User: What surface does my binder cover on its target, a YCII-related domain-containing protein from Pseudomonadota?

Target: MKYLILIYGAESDWADLSPERAAEIMGAYGAYTEKLQAAGVFVAGDELDAVATAKSVRGVGGTQVVDGPFVDTKESLGGYYLIECATEAEALNWAKQAPTMLHGGGVELRPVMVR

Starting binder: EREYFIRKAEDLLREFRREARDLRKKIRDEKQRRALRVAYDVARKQVRGAIRRLESSDDSDRVSARQARFVLRRARRMFRFLIRIFLRRLRRDQ

Computed backbone of the complex, before any changes:
Amino acid sequence: MKYLILIYGAESDWADLSPERAAEIMGAYGAYTEKLQAAGVFVAGDELDAVATAKSVRGVGGTQVVDGPFVDTKESLGGYYLIECATEAEALNWAKQAPTMLHGGGVELRPVMVR
Amino acid sequence: EREYFIRKAEDLLREFRREARDLRKKIRDEKQRRALRVAYDVARKQVRGAIRRLESSDDSDRVSARQARFVLRRARRMFRFLIRIFLRRLRRDQ
């Protein structure tokens, strides 16, 4: 089954990052991606642009375009992984290993519907 | 092919090196110069590590090539993010 690991954080925490801290975070996510690949569960993953670049489309027929994210919160979606593994317990274990402790926020694990 | 993605990775490493060199010319603070060197080394290790992992995999040539492209794209984005942070720091310190 496939699962999304949705990475959330406050963009204000990113605004004051030192170069040293940013390099540490980059290294941690690199190592995390390598673990996913070595275990054979990595499907895709990417970093999203700033939340201010988001557009939300609403209304019947998609007639309303609103600047910003669909849900306006302090912690916004900043990136994602798509993984494939045998059980939800296994997927949850991977979600717990995401290095969000280095920048705060957290992750949401969401199963992808199988048809 | 592994040769194709290795060439792409080498191009990316040359890009990282060029950008780090150009930015280092603008940094006067020795502590910040050291931090840039560390950031460059982290980015380089990620690209080289992904290539080595792919090269040692016996069973996953097509999957490995796709995954290598994702890793290379991500490494480029992360490195450019670091460069933007350094540039922002330089403007503040001016």
């Amino acid at each position: 089954m496939k699962y999304l690991i949705l990475i959330y954080g406050a963009e204000s925490d990113w605004a004051d990052l030192s170069p040293e801290r940013a390099a540490e975070i980059m290294g941690a996510y690199g190592a995390y991606t390598e673990k996913l690949q070595a275990a054979g569960v990595f499907v895709a993953g990417d970093e999203l642009d700033a939340v201010a670049t988001a557009k939300s489309v609403r209304g019947v027929g998609g007639t309303q375009v609103v600047d910003g994210p669909f849900v306006d919160t302090k912690e916004s979606l900043g990136g994602y992984y798509l993984i494939e593994c045998a059980t939800e317990a296994e997927a949850l274990n991977w979600a717990k290993q995401a290095p969000t402790m280095l920048h705060g926020g957290g992750v949401e694990l969401r199963p992808v519907m199988v048809r | 092919e592994r040769e194709y993605f290795i060439r792409k990775a080498e191009d990316l490493l040359r890009e990282f090196r060029r950008e780090a060199r150009d930015l280092r010319k603008k940094i006067r603070d020795e502590k910040q110069r050291r931090a840039l060197r560390v950031a460059y080394d982290v980015a380089r290790k990620q690209v080289r590590g992904a290539i080595r992992r792919l090269e040692s995999s016996d069973d996953s040539d097509r999957v490995s090539a796709r995954q290598a492209r994702f890793v290379l794209r991500r490494a480029r984005r992360m490195f450019r993010f670091l460069i933007r942070i350094f540039l922002r720091r330089l403007r503040r310190d001016q």

Reply: It covers a helical face running from target Pro19 past Met26, plus a neighboring loop and strand around target Phe42 and Asp46. All structures and binding outcomes here are computed, not measured.

User: The first trial is L82Q/F86L, in binder helix 3. Leu82 rests against target Ala22, Ala23 and Met26, and Phe86 against target Pro19. Would ordering it give me a better binder?

Reply: No, a worse one is predicted, and neither new side chain can be placed reliably. Polar glutamine and smaller leucine probably cover this nonpolar patch less well, though their effects can't be separated.

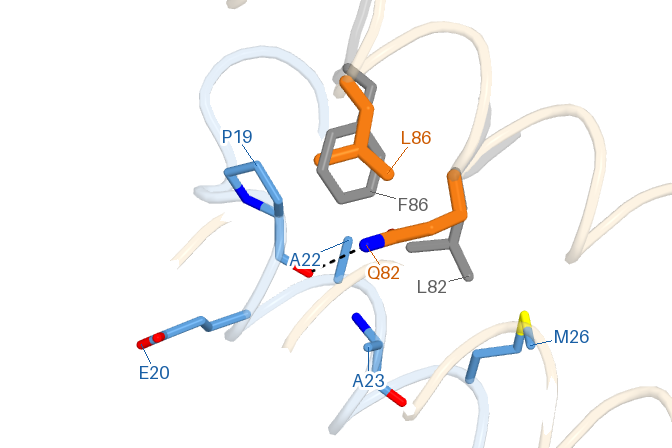
L82Q/F86L near target Pro19, Ala22, Ala23 and Met26, with old side chains gray, new ones orange and target residues blue. Dashes in these pictures mark polar contacts in a single prediction; the text counts only contacts that most of the models share.

User: Any binding benefit from F70Y/R77K? In helix 3, Phe70 touches target Ala44, and Arg77 forms a salt bridge with target Asp46.

Reply: No predicted benefit and no harm, so the starting design stays. The new contacts are uncertain, but keeping an aromatic ring and a positive charge may be enough.

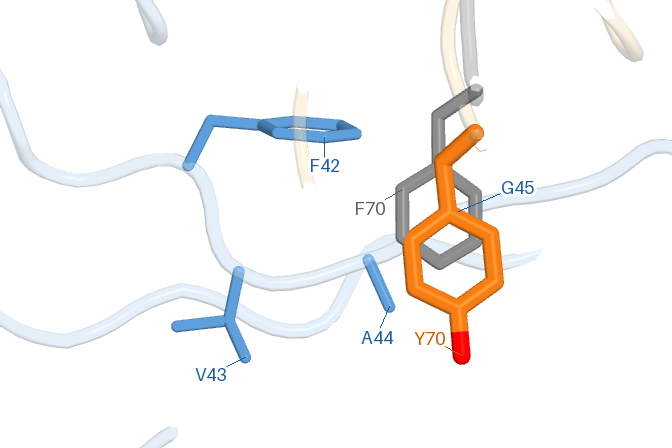
F70Y beside target Phe42, Val43, Ala44 and Gly45.

User: Is binding lost with R53K/F81Y? Arg53, in helix 2, has no stable target partner, while Phe81, in helix 3, lies against target Trp14.

Reply: Yes, predicted binding declines. No dependable pose shows why, although burying tyrosine's hydroxyl could be costly.

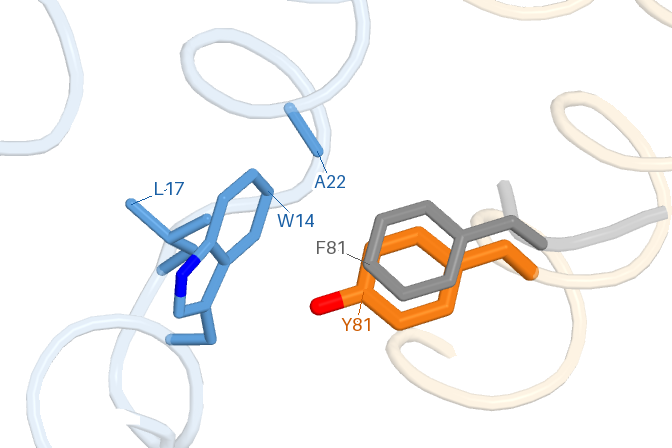
F81Y with target Trp14, Leu17 and Ala22.

User: Would F81L/I85M give me a better binder? It replaces that same Phe81 along with Ile85, which touches target Leu17 and Pro19.

Reply: Yes, a better one is predicted, and it becomes the running best. Leu81 meets target Met26, while Met85 covers target Pro19 and Ala22. Elsewhere, binder Arg53 and Arg74 gain hydrogen bonds to target Gln37 and Thr33, respectively. Binder Phe70 trades target Ala44 for Gly45, and binder Gln67 loses its hydrogen bond to the target's Phe42 backbone. Together, the smaller leucine and flexible methionine may let the helix settle more comfortably.

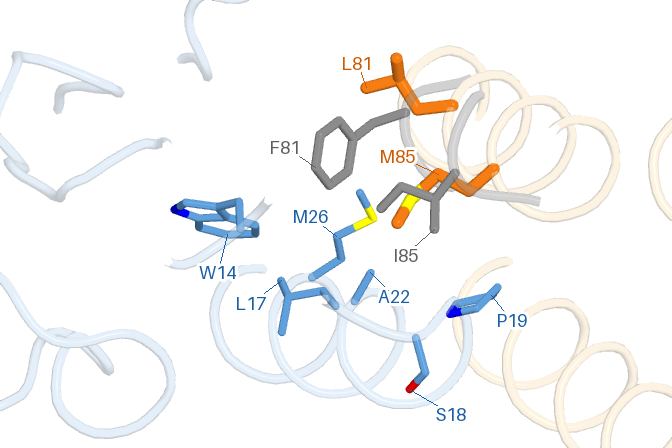
F81L/I85M among target Trp14, Leu17, Pro19, Ala22 and Met26.

User: Any benefit from L82F/M85V? Leu82 still touches target Ala22, Ala23 and Met26, next to Met85 on target Pro19 and Ala22.

Reply: None. It's a predicted liability, with no clear placement for either residue. Phenylalanine may crowd the target helix, or valine may fall short of it.

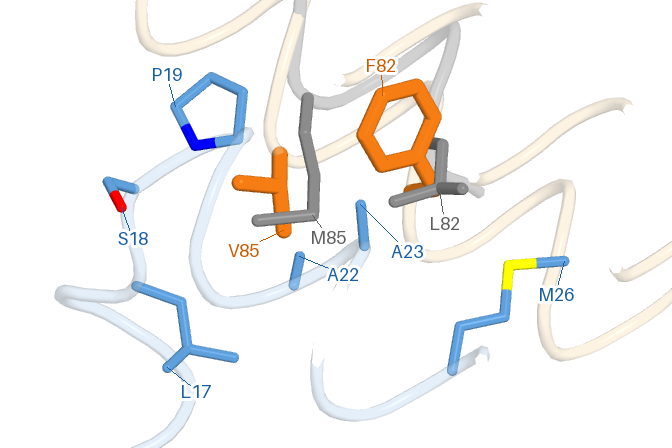
L82F/M85V facing target Pro19, Ala22, Ala23 and Met26.

User: Is binding lost with M78F? Met78, in helix 3, leans on target Met26.

Reply: Yes, computed binding declines. Phe78 touches target Ala23 and Met26, and binder Met85 gains target Leu17, but binder Leu81 and Leu82 both lose Met26. The rigid ring seems to make its contacts at its neighbors' expense.

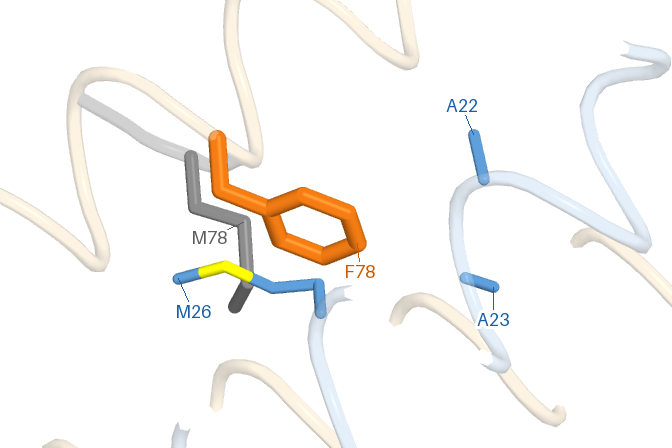
M78F beside target Ala22, Ala23 and Met26.

User: Would ordering F70Y/R77I improve on the running best? Phe70 now sits against target Thr33, Phe42 and Gly45, and Arg77 pairs with target Asp46.

Reply: No, a far worse binder is predicted, and the new contacts are unresolved. Isoleucine cannot form a salt bridge. Since F70Y is tolerated alongside R77K, the lost charge is the likelier cause, though that comparison uses the starting design.

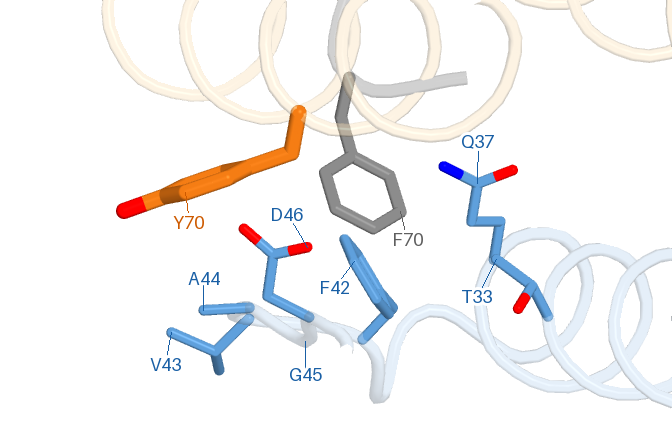
F70Y near target Thr33, Phe42, Gly45 and Asp46.

User: Any binding benefit from V42Y? Val42, in binder helix 2, only grazes target Ala23 and Gly27.

Reply: None. It's a large predicted liability. The tyrosine's position is uncertain, but it may be too big to fit where the target helix passes.

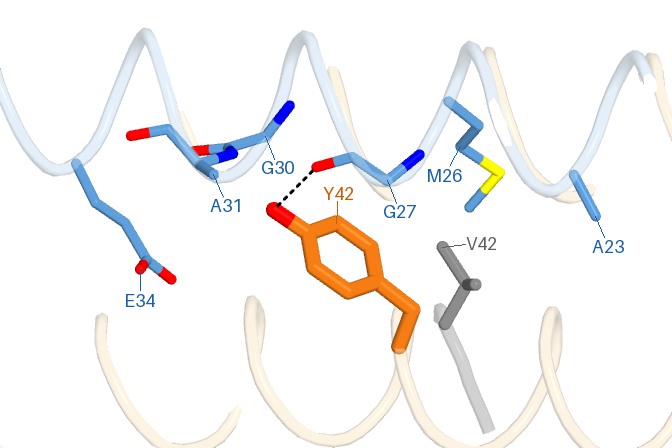
V42Y opposite target Ala23, Met26, Gly27 and Gly30.

User: Is binding lost with F70R, which replaces the ring lying against target Thr33, Phe42 and Gly45?

Reply: Yes, predicted binding falls sharply. No trustworthy pose emerges, but a charged, flexible side chain is probably a poor substitute for a ring on this largely nonpolar patch.

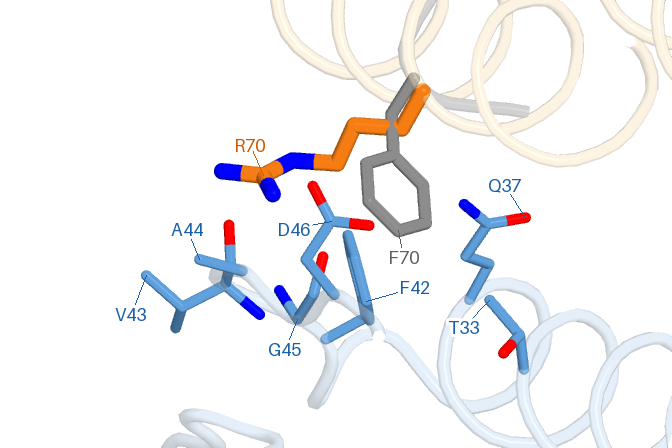
F70R laid onto the earlier design's pose, near target Thr33, Phe42 and Gly45.

User: Would A39Q/Q46L give me a better binder? In helix 2, Ala39 brushes target Ala23, and Gln46 lightly contacts target Met26, Gly27, Gly30 and Glu34.

Reply: No, it is expected to be far worse. With neither residue reliably placed, the cause stays open: glutamine may not fit alanine's space, or leucine may be ill suited beside target Glu34.

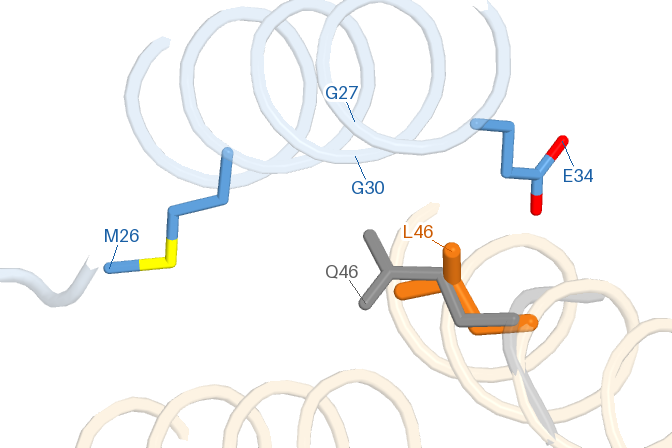
Q46L laid onto the earlier design's pose, near target Met26, Gly27, Gly30 and Glu34.

User: Any benefit from M78I, at the methionine resting on target Met26?

Reply: None. The predicted penalty is large, and the new geometry is unclear. Isoleucine is also nonpolar, so its shorter reach and branching near the backbone are the likely problems.

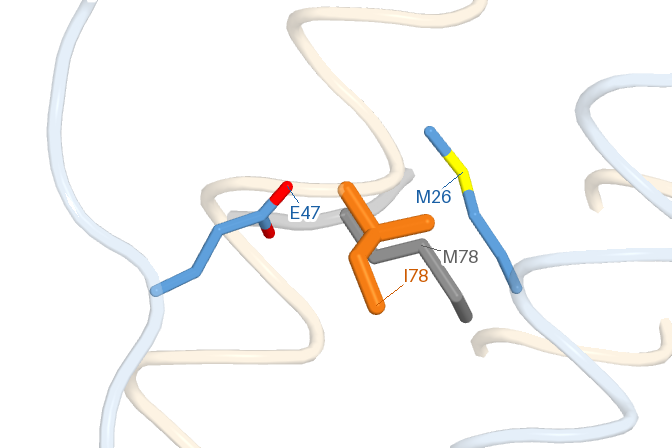
M78I with target Met26 and Glu47.

User: Is binding lost with A43F? Ala43, in binder helix 2, makes no consistent contact with the target.

Reply: No, a large gain is predicted, and this becomes the running best. Phe43 reaches target Met26, and binder Arg74 and Arg77 gain salt bridges to target Glu47, although binder Leu82 loses target Ala22 and Met26. The ring probably fills unused space beside the methionine, whose sulfur pairs well with aromatics, and may shift the binder toward the acidic strand.

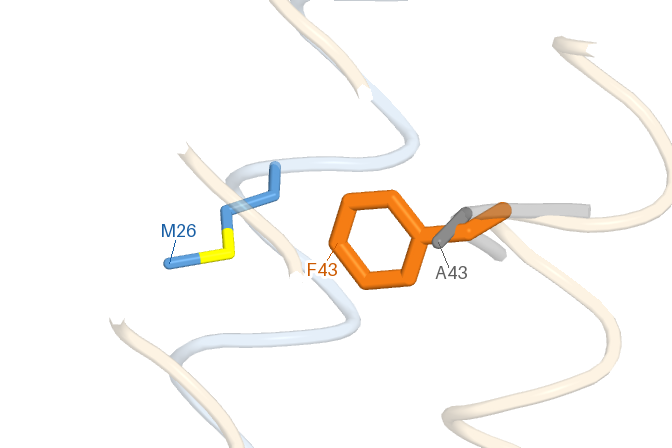
A43F beside target Met26.

User: Would ordering V42I/Q67N give me a better binder than I have now? Val42 skims target Ala23 and Gly27, and Gln67, in helix 3, touches target Gln37.

Reply: Yes, a better one is predicted, so both changes carry forward. Ile42 rests on target Ala23, and Asn67 keeps contact with target Gln37 while adding a backbone hydrogen bond. Binder Arg66 and Arg74 gain hydrogen bonds to the target backbone at Phe42 and Met26, respectively. Slightly more bulk at 42 and a shorter amide at 67 may tighten the fit, but neither can be credited alone.

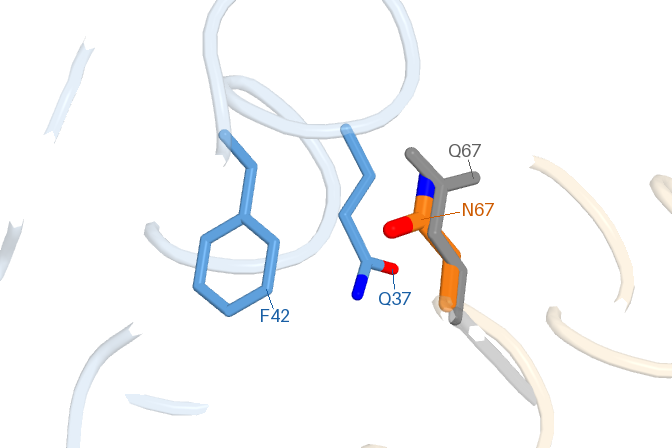
Q67N near target Gln37 and Phe42.

User: Any binding benefit from R74Q/M85I? Arg74 bonds to the target's Met26 backbone, lies against its Tyr29 and pairs with its Glu47. Met85 now covers target Leu17, Pro19 and Ala22.

Reply: None. It's a severe predicted liability. Gln74 hydrogen-bonds to target Thr33 instead, and Ile85 keeps only target Pro19. Binder Arg77 and Met78 lose target Glu47, and binder Arg66 loses its backbone bond, though binder Leu82 regains target Ala22 and Met26. Lost charge and shorter reach could both contribute.

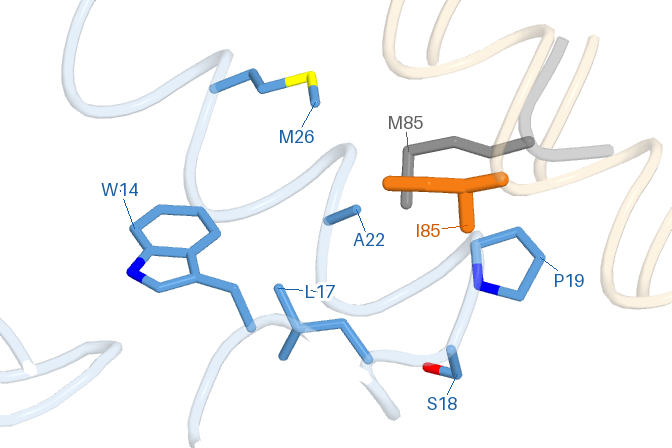
M85I among target Trp14, Leu17, Pro19 and Ala22.

User: Is binding lost with V71T? Val71, in helix 3, just reaches target Gln37.

Reply: No, predicted binding is preserved, and the running best keeps valine. Thr71 hydrogen-bonds to target Gln37, but that may merely repay the cost of taking both groups away from water.

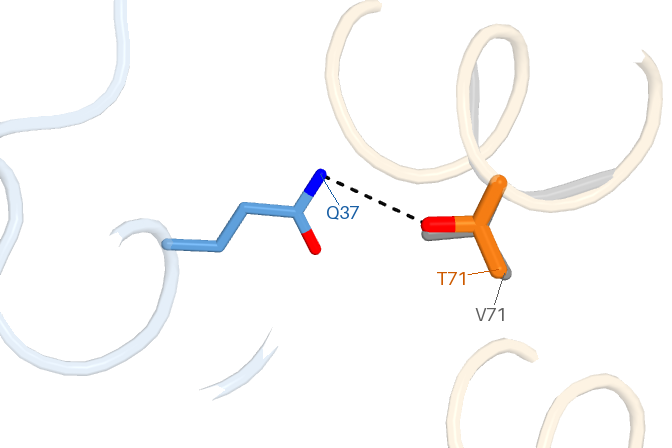
V71T beside target Gln37.

User: Would M78F give me a better binder now that Met78 touches both Met26 and Glu47 on the target?

Reply: No, a worse one is predicted again. Phe78 keeps both partners, and binder Arg73 gains a salt bridge to target Asp46. Binder Arg74, however, swaps its bond to the target's Met26 backbone for bonds to target Thr33 and Tyr81. The ring may push this neighbor out of a more favorable position.

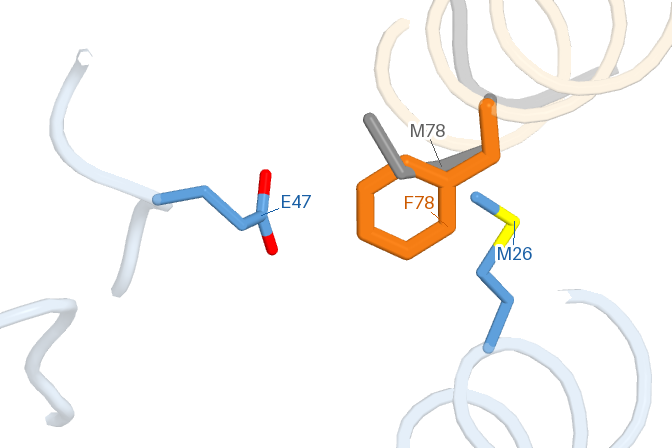
M78F with target Met26 and Glu47.

User: Any benefit from R74Q/M78F? Both old residues contact target Met26 and Glu47, and Arg74 also meets target Tyr29.

Reply: None. It's a modelled liability. Gln74 hydrogen-bonds to target Thr33, and Phe78 touches target Met26 and Tyr29. Neither holds target Glu47, and binder Arg77 loses it too, so weaker charge pairing plausibly contributes.

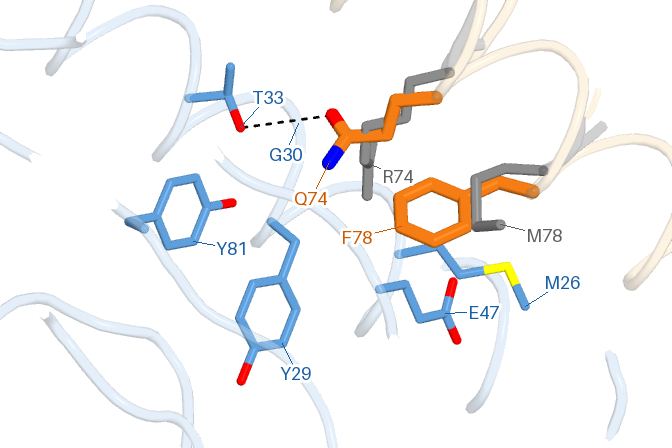
R74Q/M78F near target Met26, Tyr29, Thr33 and Glu47.

User: Is binding lost with M78F/M85I? Met78 lies on target Met26 and Glu47, and Met85 on target Leu17, Pro19 and Ala22.

Reply: Yes, predicted binding drops steeply. Phe78 keeps only target Met26, and Ile85 only target Pro19. Binder Phe43 and Leu81 lose target Met26, and binder Arg77 loses target Glu47. New contacts from binder Arg73, Leu82 and Arg89 to target Asp46, Ala22 and the Leu17 backbone, respectively, apparently cannot make up for a loosened center.

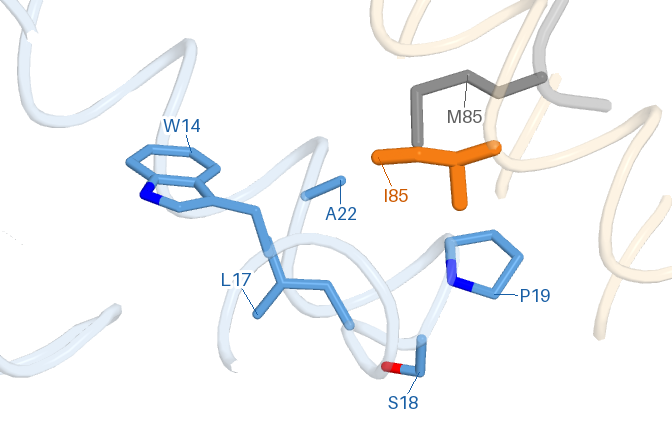
M85I beside target Trp14, Leu17, Pro19 and Ala22.

User: Which design is best overall?

Reply: The one carrying V42I/A43F/Q67N/F81L/I85M. It is predicted to bind far better than the start, and its interface is modelled with confidence.

Final binder: EREYFIRKAEDLLREFRREARDLRKKIRDEKQRRALRVAYDIFRKQVRGAIRRLESSDDSDRVSARNARFVLRRARRMFRLLIRMFLRRLRRDQ

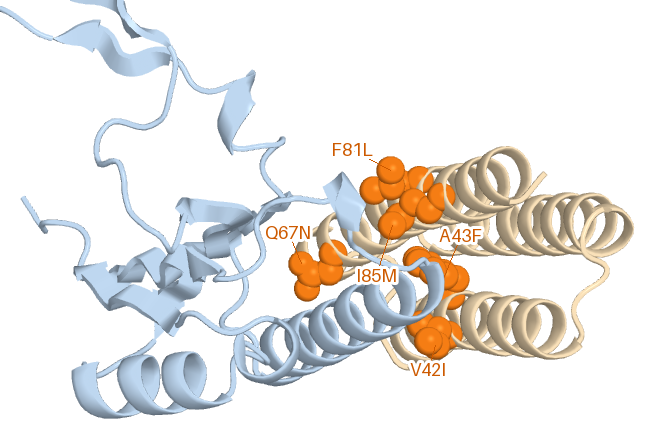
The whole final complex, with the target pale blue, the binder pale orange and side chains that differ from the start as orange spheres.

User: What does this target want from a binder?

Reply: The predictions favor a nonpolar cluster around target Met26, built from an aromatic ring at binder position 43, a flexible methionine at 78 and leucine at 81. Toward target Leu17, Pro19, Ala22 and Ala23, they favor nonpolar cover from binder Ile42, Leu82, Met85 and Phe86.

Facing target Asp46 and Glu47, they favor positive charge, supplied by binder Arg74 and Arg77. Nearby, a ring at binder position 70 covers target Thr33, Phe42 and Gly45, while binder Arg66 and Asn67 provide hydrogen bonds. Many of these preferences rest on paired changes or contacts alone, so the evidence is most direct at binder positions 42, 43, 70 and 78.

In the binder, the predictions argue against tyrosine at 42, arginine at 70, and phenylalanine or isoleucine at 78. More tentatively, they disfavor glutamine or phenylalanine at 82, short branched side chains at 85, and removing the charge at 74 or 77.